The target was Bet v 4, a calcium-binding pollen allergen of the polcalcin family.

Target sequence: MADDHPQDKAERERIFKRFDANGDGKISAAELGEALKTLGSITPDEVKHMMAEIDTDGDGFISFQEFTDFGRANRGLLKDVAKIF

Starting binder: SREEEKELLEIARELLKKFRREYEKIKKIDERKHRRLKKRKFGFLFMIVFIAYVLIKDKVRELGLEESEEINEAAEGIRLLARALMKEVIYLSQ

Backbone model:
């Protein structure tokens, strides 16, 4: 079954690029921690726990591959989110 | 423009409705039996909700809609849900 339609991949890439400020194909824990501040007061411990849940290989970065795997599992919702663009 | 404001509001409200529905589904998972799965589902939903919040705030700035009470209300709902999801993940990590 072809469940990674080219338009869906492009949508995920567009979303990922919004958060990849350096263009290095990775999102650091520091970048995520700063972005999380938009939600209000966030403690370092909260950042640590959230990063541990998101960073499945524990390297301190979120790669495009991890984001792609996430996007495949949540295709319908990410497609809806992409409508914001 | 007014049309752009209506479109963004519709999108934000529909997203919040869908996000709340997904949150309730995850809440029903028996954490004694499926703690790791429940935490992972909350984490995934958190990322989607958080991404949506950031993108809505970006679009608000792009369109000059910072004073729209209706959009601010929808965005606040999304922000609060993101914080609730974060707390769920942290609770299940204890």
């Amino acid at each position: 079954m072809a469940d990674d339609h080219p338009q869906d991949k492009a949508e995920r890439e567009r979303i990922f690029k919004r958060f990849d400020a350096n263009g290095d194909g990775k999102i650091s824990a520091a970048e995520l921690g700063e972005a999380l501040k938009t939600l209000g007061s966030i403690t370092p411990d909260e950042v640590k726990h959230m990063m541990a849940e998101i960073d499945t290989d524990g390297d301190g970065f979120i790669s495009f591959q991890e984001f792609t795997d996430f996007g495949r599992a949540n295709r319908g919702l990410l497609k809806d989110v992409a409508k914001i663009f | 423009s007014r049309e752009e404001e209506k479109e963004l509001l519709e999108i934000a409200r529909e997203l919040l409705k869908k996000f709340r529905r997904e949150y309730e589904k995850i809440k029903k998972i028996d954490e004694r039996k499926h703690r790791r799965l429940k935490k992972r589902k909350f984490g995934f939903l958190f990322m989607i909700v958080f991404i949506a919040y950031v993108l809505i705030k970006d679009k608000v700035r792009e369109l000059g809609l910072e004073e729209s009470e209706e959009i601010n209300e929808a965005a606040e709902g999304i922000r609060l849900l993101a914080r609730a999801l974060m707390k769920e993940v942290i609770y299940l990590s204890q």

The site was a largely helical surface, with nonpolar target residues such as F19, L39, F70 and V81 bordered by charged R18, E53 and D80. The binder lay against it with three helices. All structures and effects on binding described here were computed, and none was tested experimentally. Each variant was built on and compared with the reference, the best design up to that point.

## Variant 1: K18L, I56W, A82F

With K18L, I56W and A82F, one in each helix, the binder ranked far lower than the starting design. Leucine 18 traded a salt bridge with target D80 for packing against L77, D80, V81 and I84. Tryptophan 56 shifted from target I84 to F85, and phenylalanine 82 reached I42 as well as L39. The extra nonpolar contact apparently did not make up for lost charge pairing or added bulk.

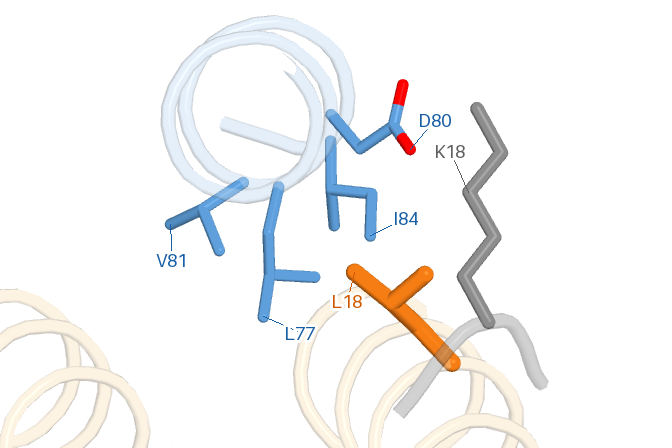
K18L beside target L77, D80, V81 and I84, with the old side chain gray, the new one orange and target residues blue. Here and below, any dashes link polar atoms that lie close in one sampled model; the text goes by what most predictions agree on, which may be fewer bonds.

## Variant 2: I11V, F50W, D58N

Combining I11V, F50W and D58N made the binder much less likely to bind, by the model. In helix 2, tryptophan 50 gained target F19 and L32 but lost L36, while uncharged asparagine 58 gave up the salt bridge with target R18. Valine 11 kept target K83 and added I84. An oversized ring and the missing charge were both plausible causes.

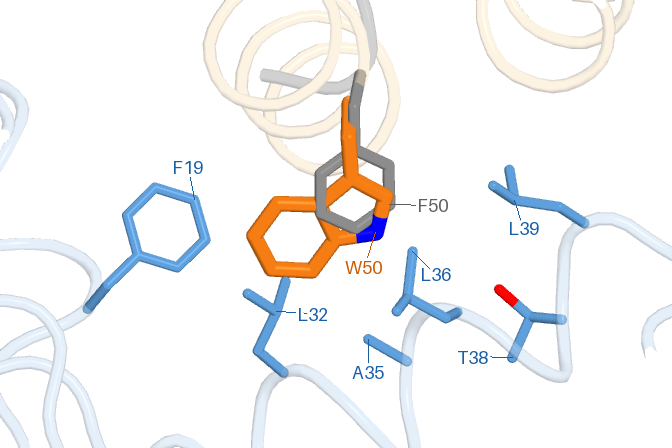
F50W among target F19, L32, A35, L36 and L39.

## Variant 3: V54I, R61K, I90V

The conservative set V54I, R61K and I90V scored about level with the reference. Isoleucine 54 added target T38 to its contact with F19, and valine 90 still touched target E46 and H49. Lysine 61 avoided arginine's close approach to the like-charged target R18, with no net benefit to the set.

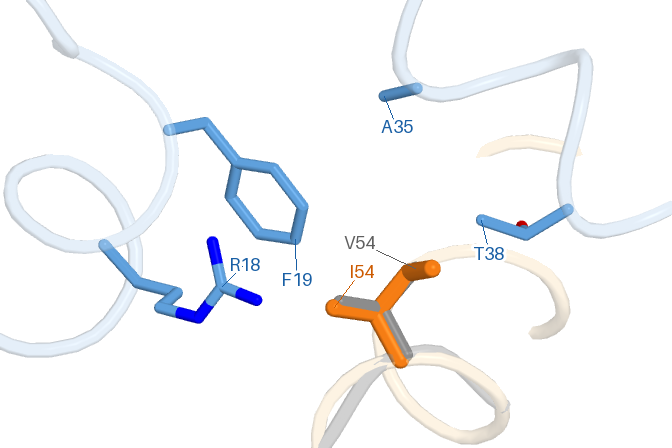
V54I near target R18, F19, A35 and T38.

## Variant 4: E22Q, M47Q, I48K

E22Q, M47Q and I48K together ranked lower. In helix 2, glutamine 47 retained target I54 and F70, while lysine 48 lost F70 and lay against N74, L77 and L78. Position 22 only grazed the target before and after. Placing polar and charged groups on this mostly nonpolar patch probably carried a cost, since they must shed water to fit there.

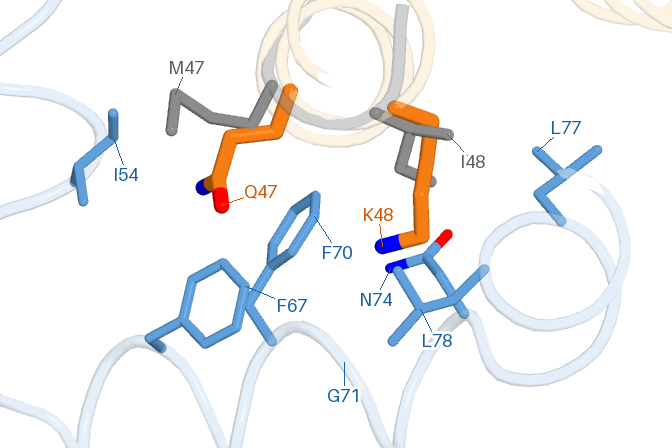
I48K and M47Q with target I54, F70, N74, L77 and L78.

## Variant 5: I11Y, I51L, V89W

The variant carrying I11Y, I51L and V89W scored below the reference. Tyrosine 11 hydrogen-bonded to the backbone of target V81, and positions 51 and 89 kept their partners. However, binder L15 and I56 both lost target I84, and binder K59 lost F85. The tyrosine may have disturbed packing around the target's C-terminus.

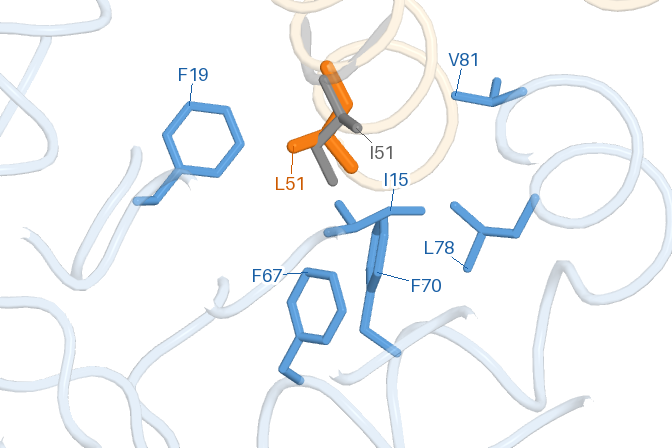
I51L near target I15, F19 and F67.

## Variant 6: K18Y

K18Y alone left the binder less likely to bind, by the model. The helix 1 tyrosine rested on target L77 and D80 but could not replace lysine's salt bridge with D80. As with the earlier leucine, this suggested that a positive charge was worth more here than added packing.

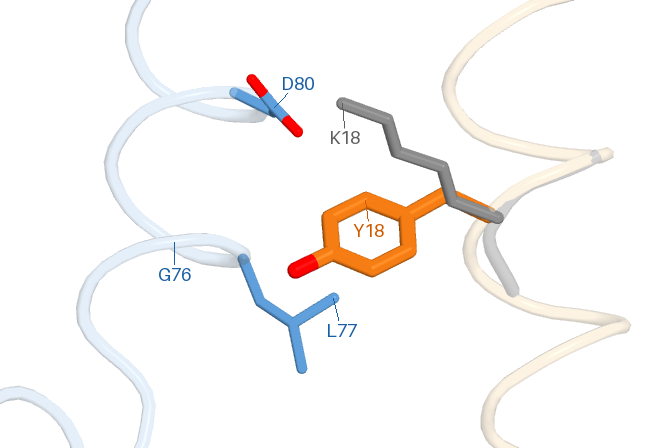
K18Y beside target L77 and D80.

## Variant 7: F50N, I51L, A82F

F50N, I51L and A82F gave a lower-ranking design. Phenylalanine 50 had covered target A35, L36 and L39, whereas the small, polar asparagine only brushed L32. Leucine 51 lost target I15, and phenylalanine 82 moved from L39 to L36 and I42. Thinner coverage around target L39, which binder F46 also left, may have been responsible.

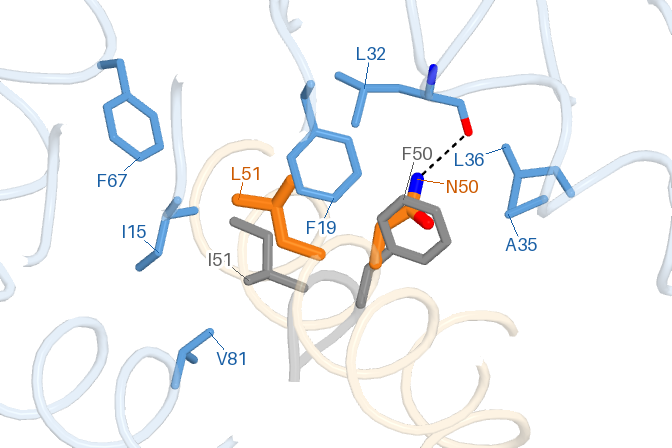
F50N and I51L with target I15, F19, L32, A35, L36 and F67.

## Variant 8: R40L, F50Y, D58E

With R40L, F50Y and D58E, all in helix 2, the binder scored far below the reference. The original residues had respectively skimmed target E53, packed around L36 and paired with R18. The variant could not be placed reliably on the target, so no new contacts were available to explain the drop.

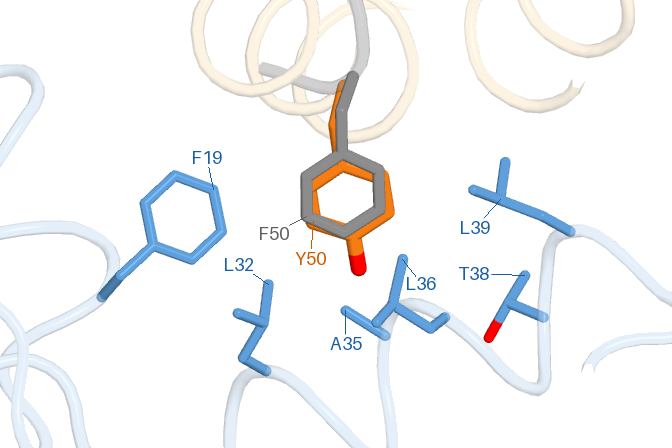
F50Y with target F19, L32, A35, L36 and L39.

## Variant 9: F50L

F50L by itself left the ranking essentially unchanged. Leucine covered the same target residues as phenylalanine: A35, L36 and L39. The pocket seemed to need a fitting hydrocarbon side chain, though not necessarily a ring.

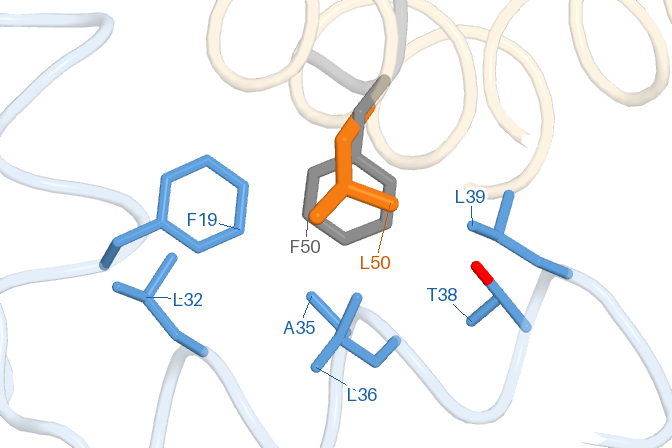
F50L among target A35, L36 and L39.

## Variant 10: K39R, V54F, A82Y

The binder ranked lower with K39R, V54F and A82Y. Arginine 39 preserved the salt bridge with target E53. Phenylalanine 54 spread beyond target F19 to R18, A35 and L39, and tyrosine 82 left L39 for I42. Binder F46 lost target L39, and binder R79 lost its hydrogen bond to that residue's backbone, suggesting that the new rings crowded their neighbors.

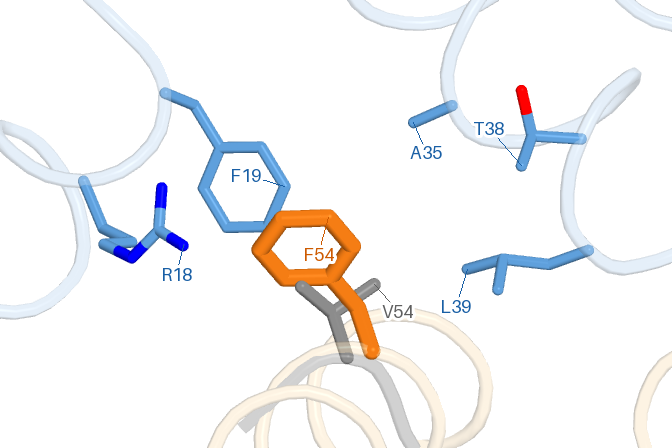
V54F beside target R18, F19, A35 and L39.

## Variant 11: F44Q

F44Q scored above the starting design and became the new reference. Glutamine, in helix 2, still packed against target F70 and added a hydrogen bond to N74, while binder E22 settled against target L77. An amide probably suited this partly polar spot better than a ring that offered only packing.

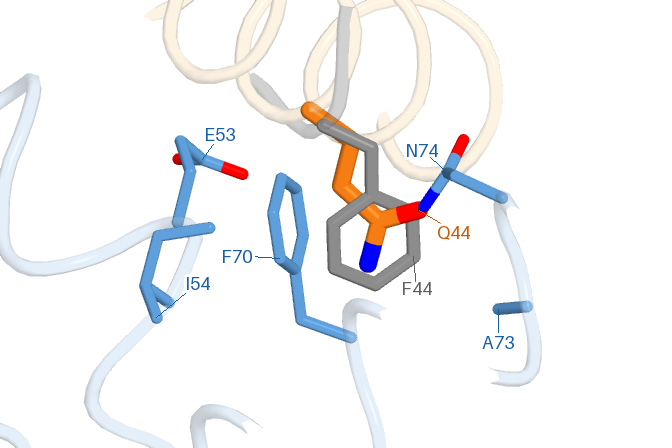
F44Q near target F70, A73 and N74.

## Variant 12: F50L, Y53H, S93A

Adding F50L, Y53H and S93A made little difference to the ranking. Leucine 50 kept its main partners but lost target F19, which phenylalanine reached in the new reference. Histidine 53 kept tyrosine's packing and hydrogen-bonded to target T38, while position 93 remained peripheral. Binder Q44 lost its bond to target N74, so the changes may have offset one another.

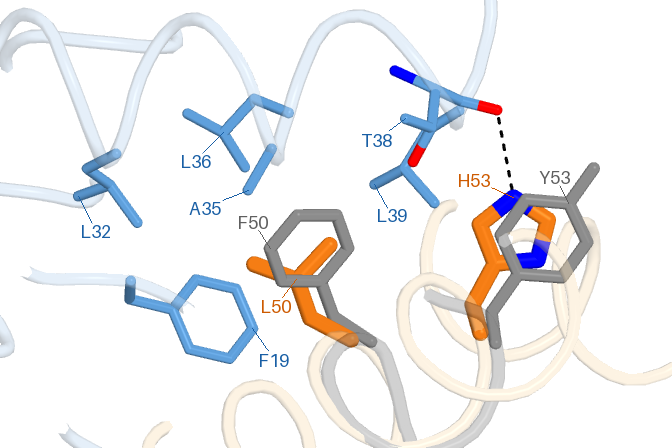
F50L and Y53H with target F19, A35, L36, T38 and L39.

## Variant 13: V54K

The single mutation V54K was less likely to bind than the reference, by the model. Lysine still touched target F19, but it put a positive charge beside that ring and near target R18, probably a poor setting for one. The bond from binder Q44 to target N74 also disappeared.

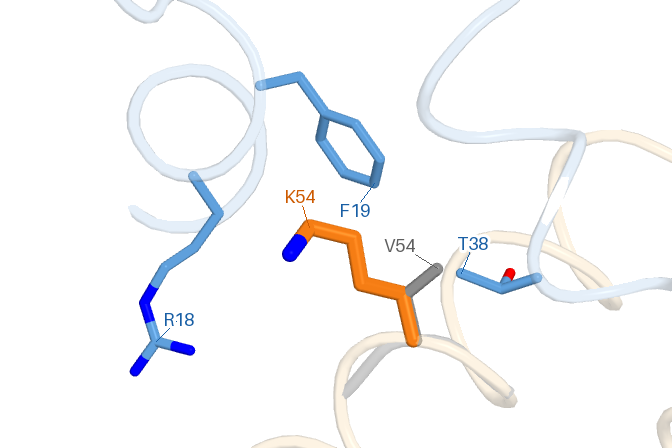
V54K near target R18, F19 and T38.

## Variant 14: E7R

E7R ranked on a par with the reference and was not kept. The glutamate, early in helix 1, had made no lasting contact, whereas arginine hydrogen-bonded to the backbone of target K83. Such a bond at the rim may gain little over bonding to water.

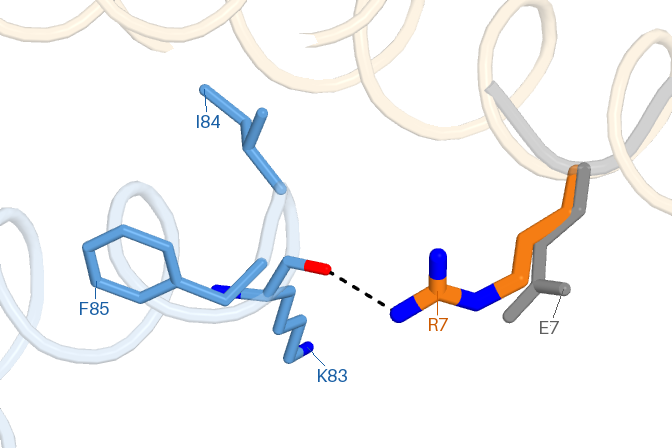
E7R beside target K83, I84 and F85.

## Variant 15: I48D, F50Y, I56L

I48D, F50Y and I56L sent the design far below the reference. Aspartate 48 lost target F70 and N74, keeping only L77. Tyrosine 50 hydrogen-bonded to the backbone of target A35, leucine 56 scarcely reached I84, and binder Q44 again lost its bond to N74. A charge on the nonpolar patch was a likely liability, as with lysine 48, although both variants containing F50Y also fared very poorly.

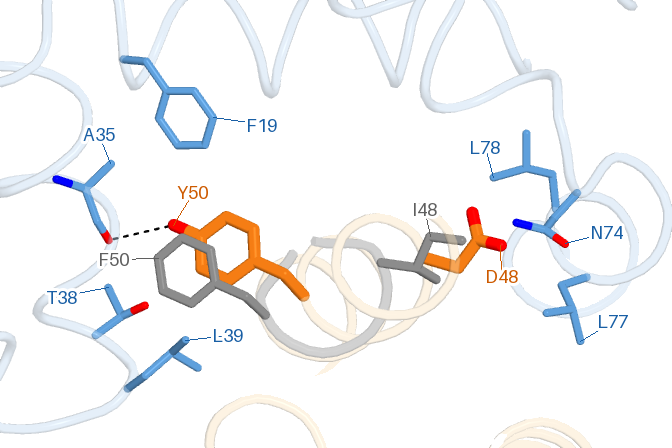
F50Y and I48D with target F19, A35, L39, N74 and L77.

## Variant 16: E7R, F46H, Y53H

Together, E7R, F46H and Y53H made the binder more likely to bind, by the model, and were kept. Arginine 7 again bonded to the backbone of target K83, and histidine 53 packed on T38 and L39. Histidine 46 retained target M50 but gave up L36 and L39, while binder M47 and F50 gained target L32. The smaller ring may have let helix 2 settle differently, but F46H was never tested alone and the gain belonged to the combination.

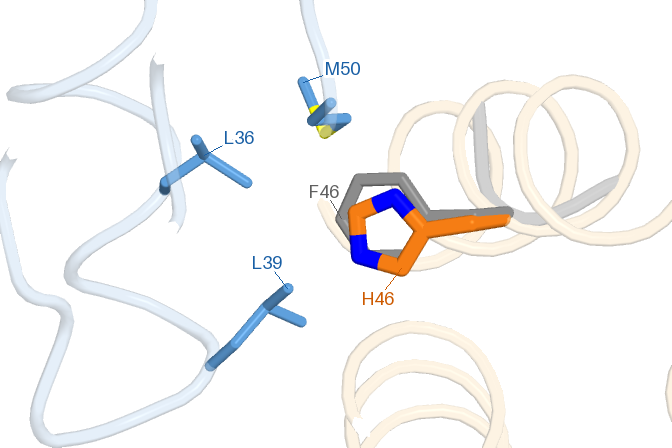
F46H near target L36, L39 and M50.

## The resulting design

Variant 16 was the best overall. It carried E7R, F44Q, F46H and Y53H, ranked far higher than the start and had a confidently predicted interface.

Final binder: SREEEKRLLEIARELLKKFRREYEKIKKIDERKHRRLKKRKFGQLHMIVFIAHVLIKDKVRELGLEESEEINEAAEGIRLLARALMKEVIYLSQ

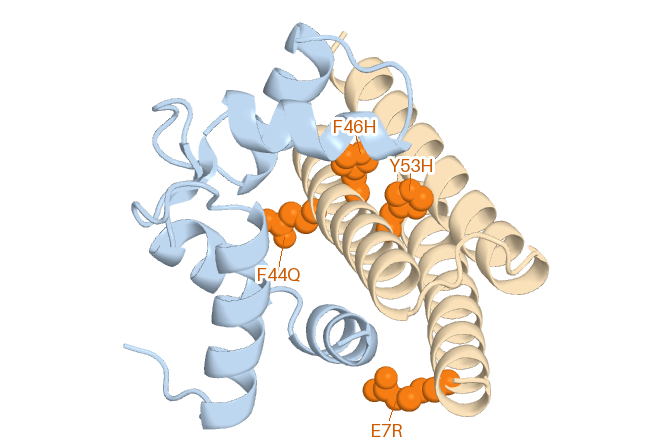
The final complex, with the target pale blue, the binder pale orange and side chains that differ from the start as orange spheres.

## What the target favored

The predictions favored a nonpolar core on binder helix 2: M47 and I48 against target F70, I51 against F19 and F67, phenylalanine or leucine at 50 against A35, L36 and L39, and valine or isoleucine at 54 against F19. Binder L15, L55 and I56 covered target I84, while R79 and R83 held the backbone of target L39.

Around that core, the preferred designs kept binder K18 opposite target D80, D58 opposite R18, and basic residues near E53. Glutamine was favored at binder position 44, and histidines suited 46 and 53 in combination with R7.

The predictions argued against removing the charge at binder position 18 or introducing one at 54. Evidence from combined mutations also counted against charges at 48, polar or larger side chains at 50, and aromatic rings at 82. Extra contacts alone did not reliably improve predicted binding.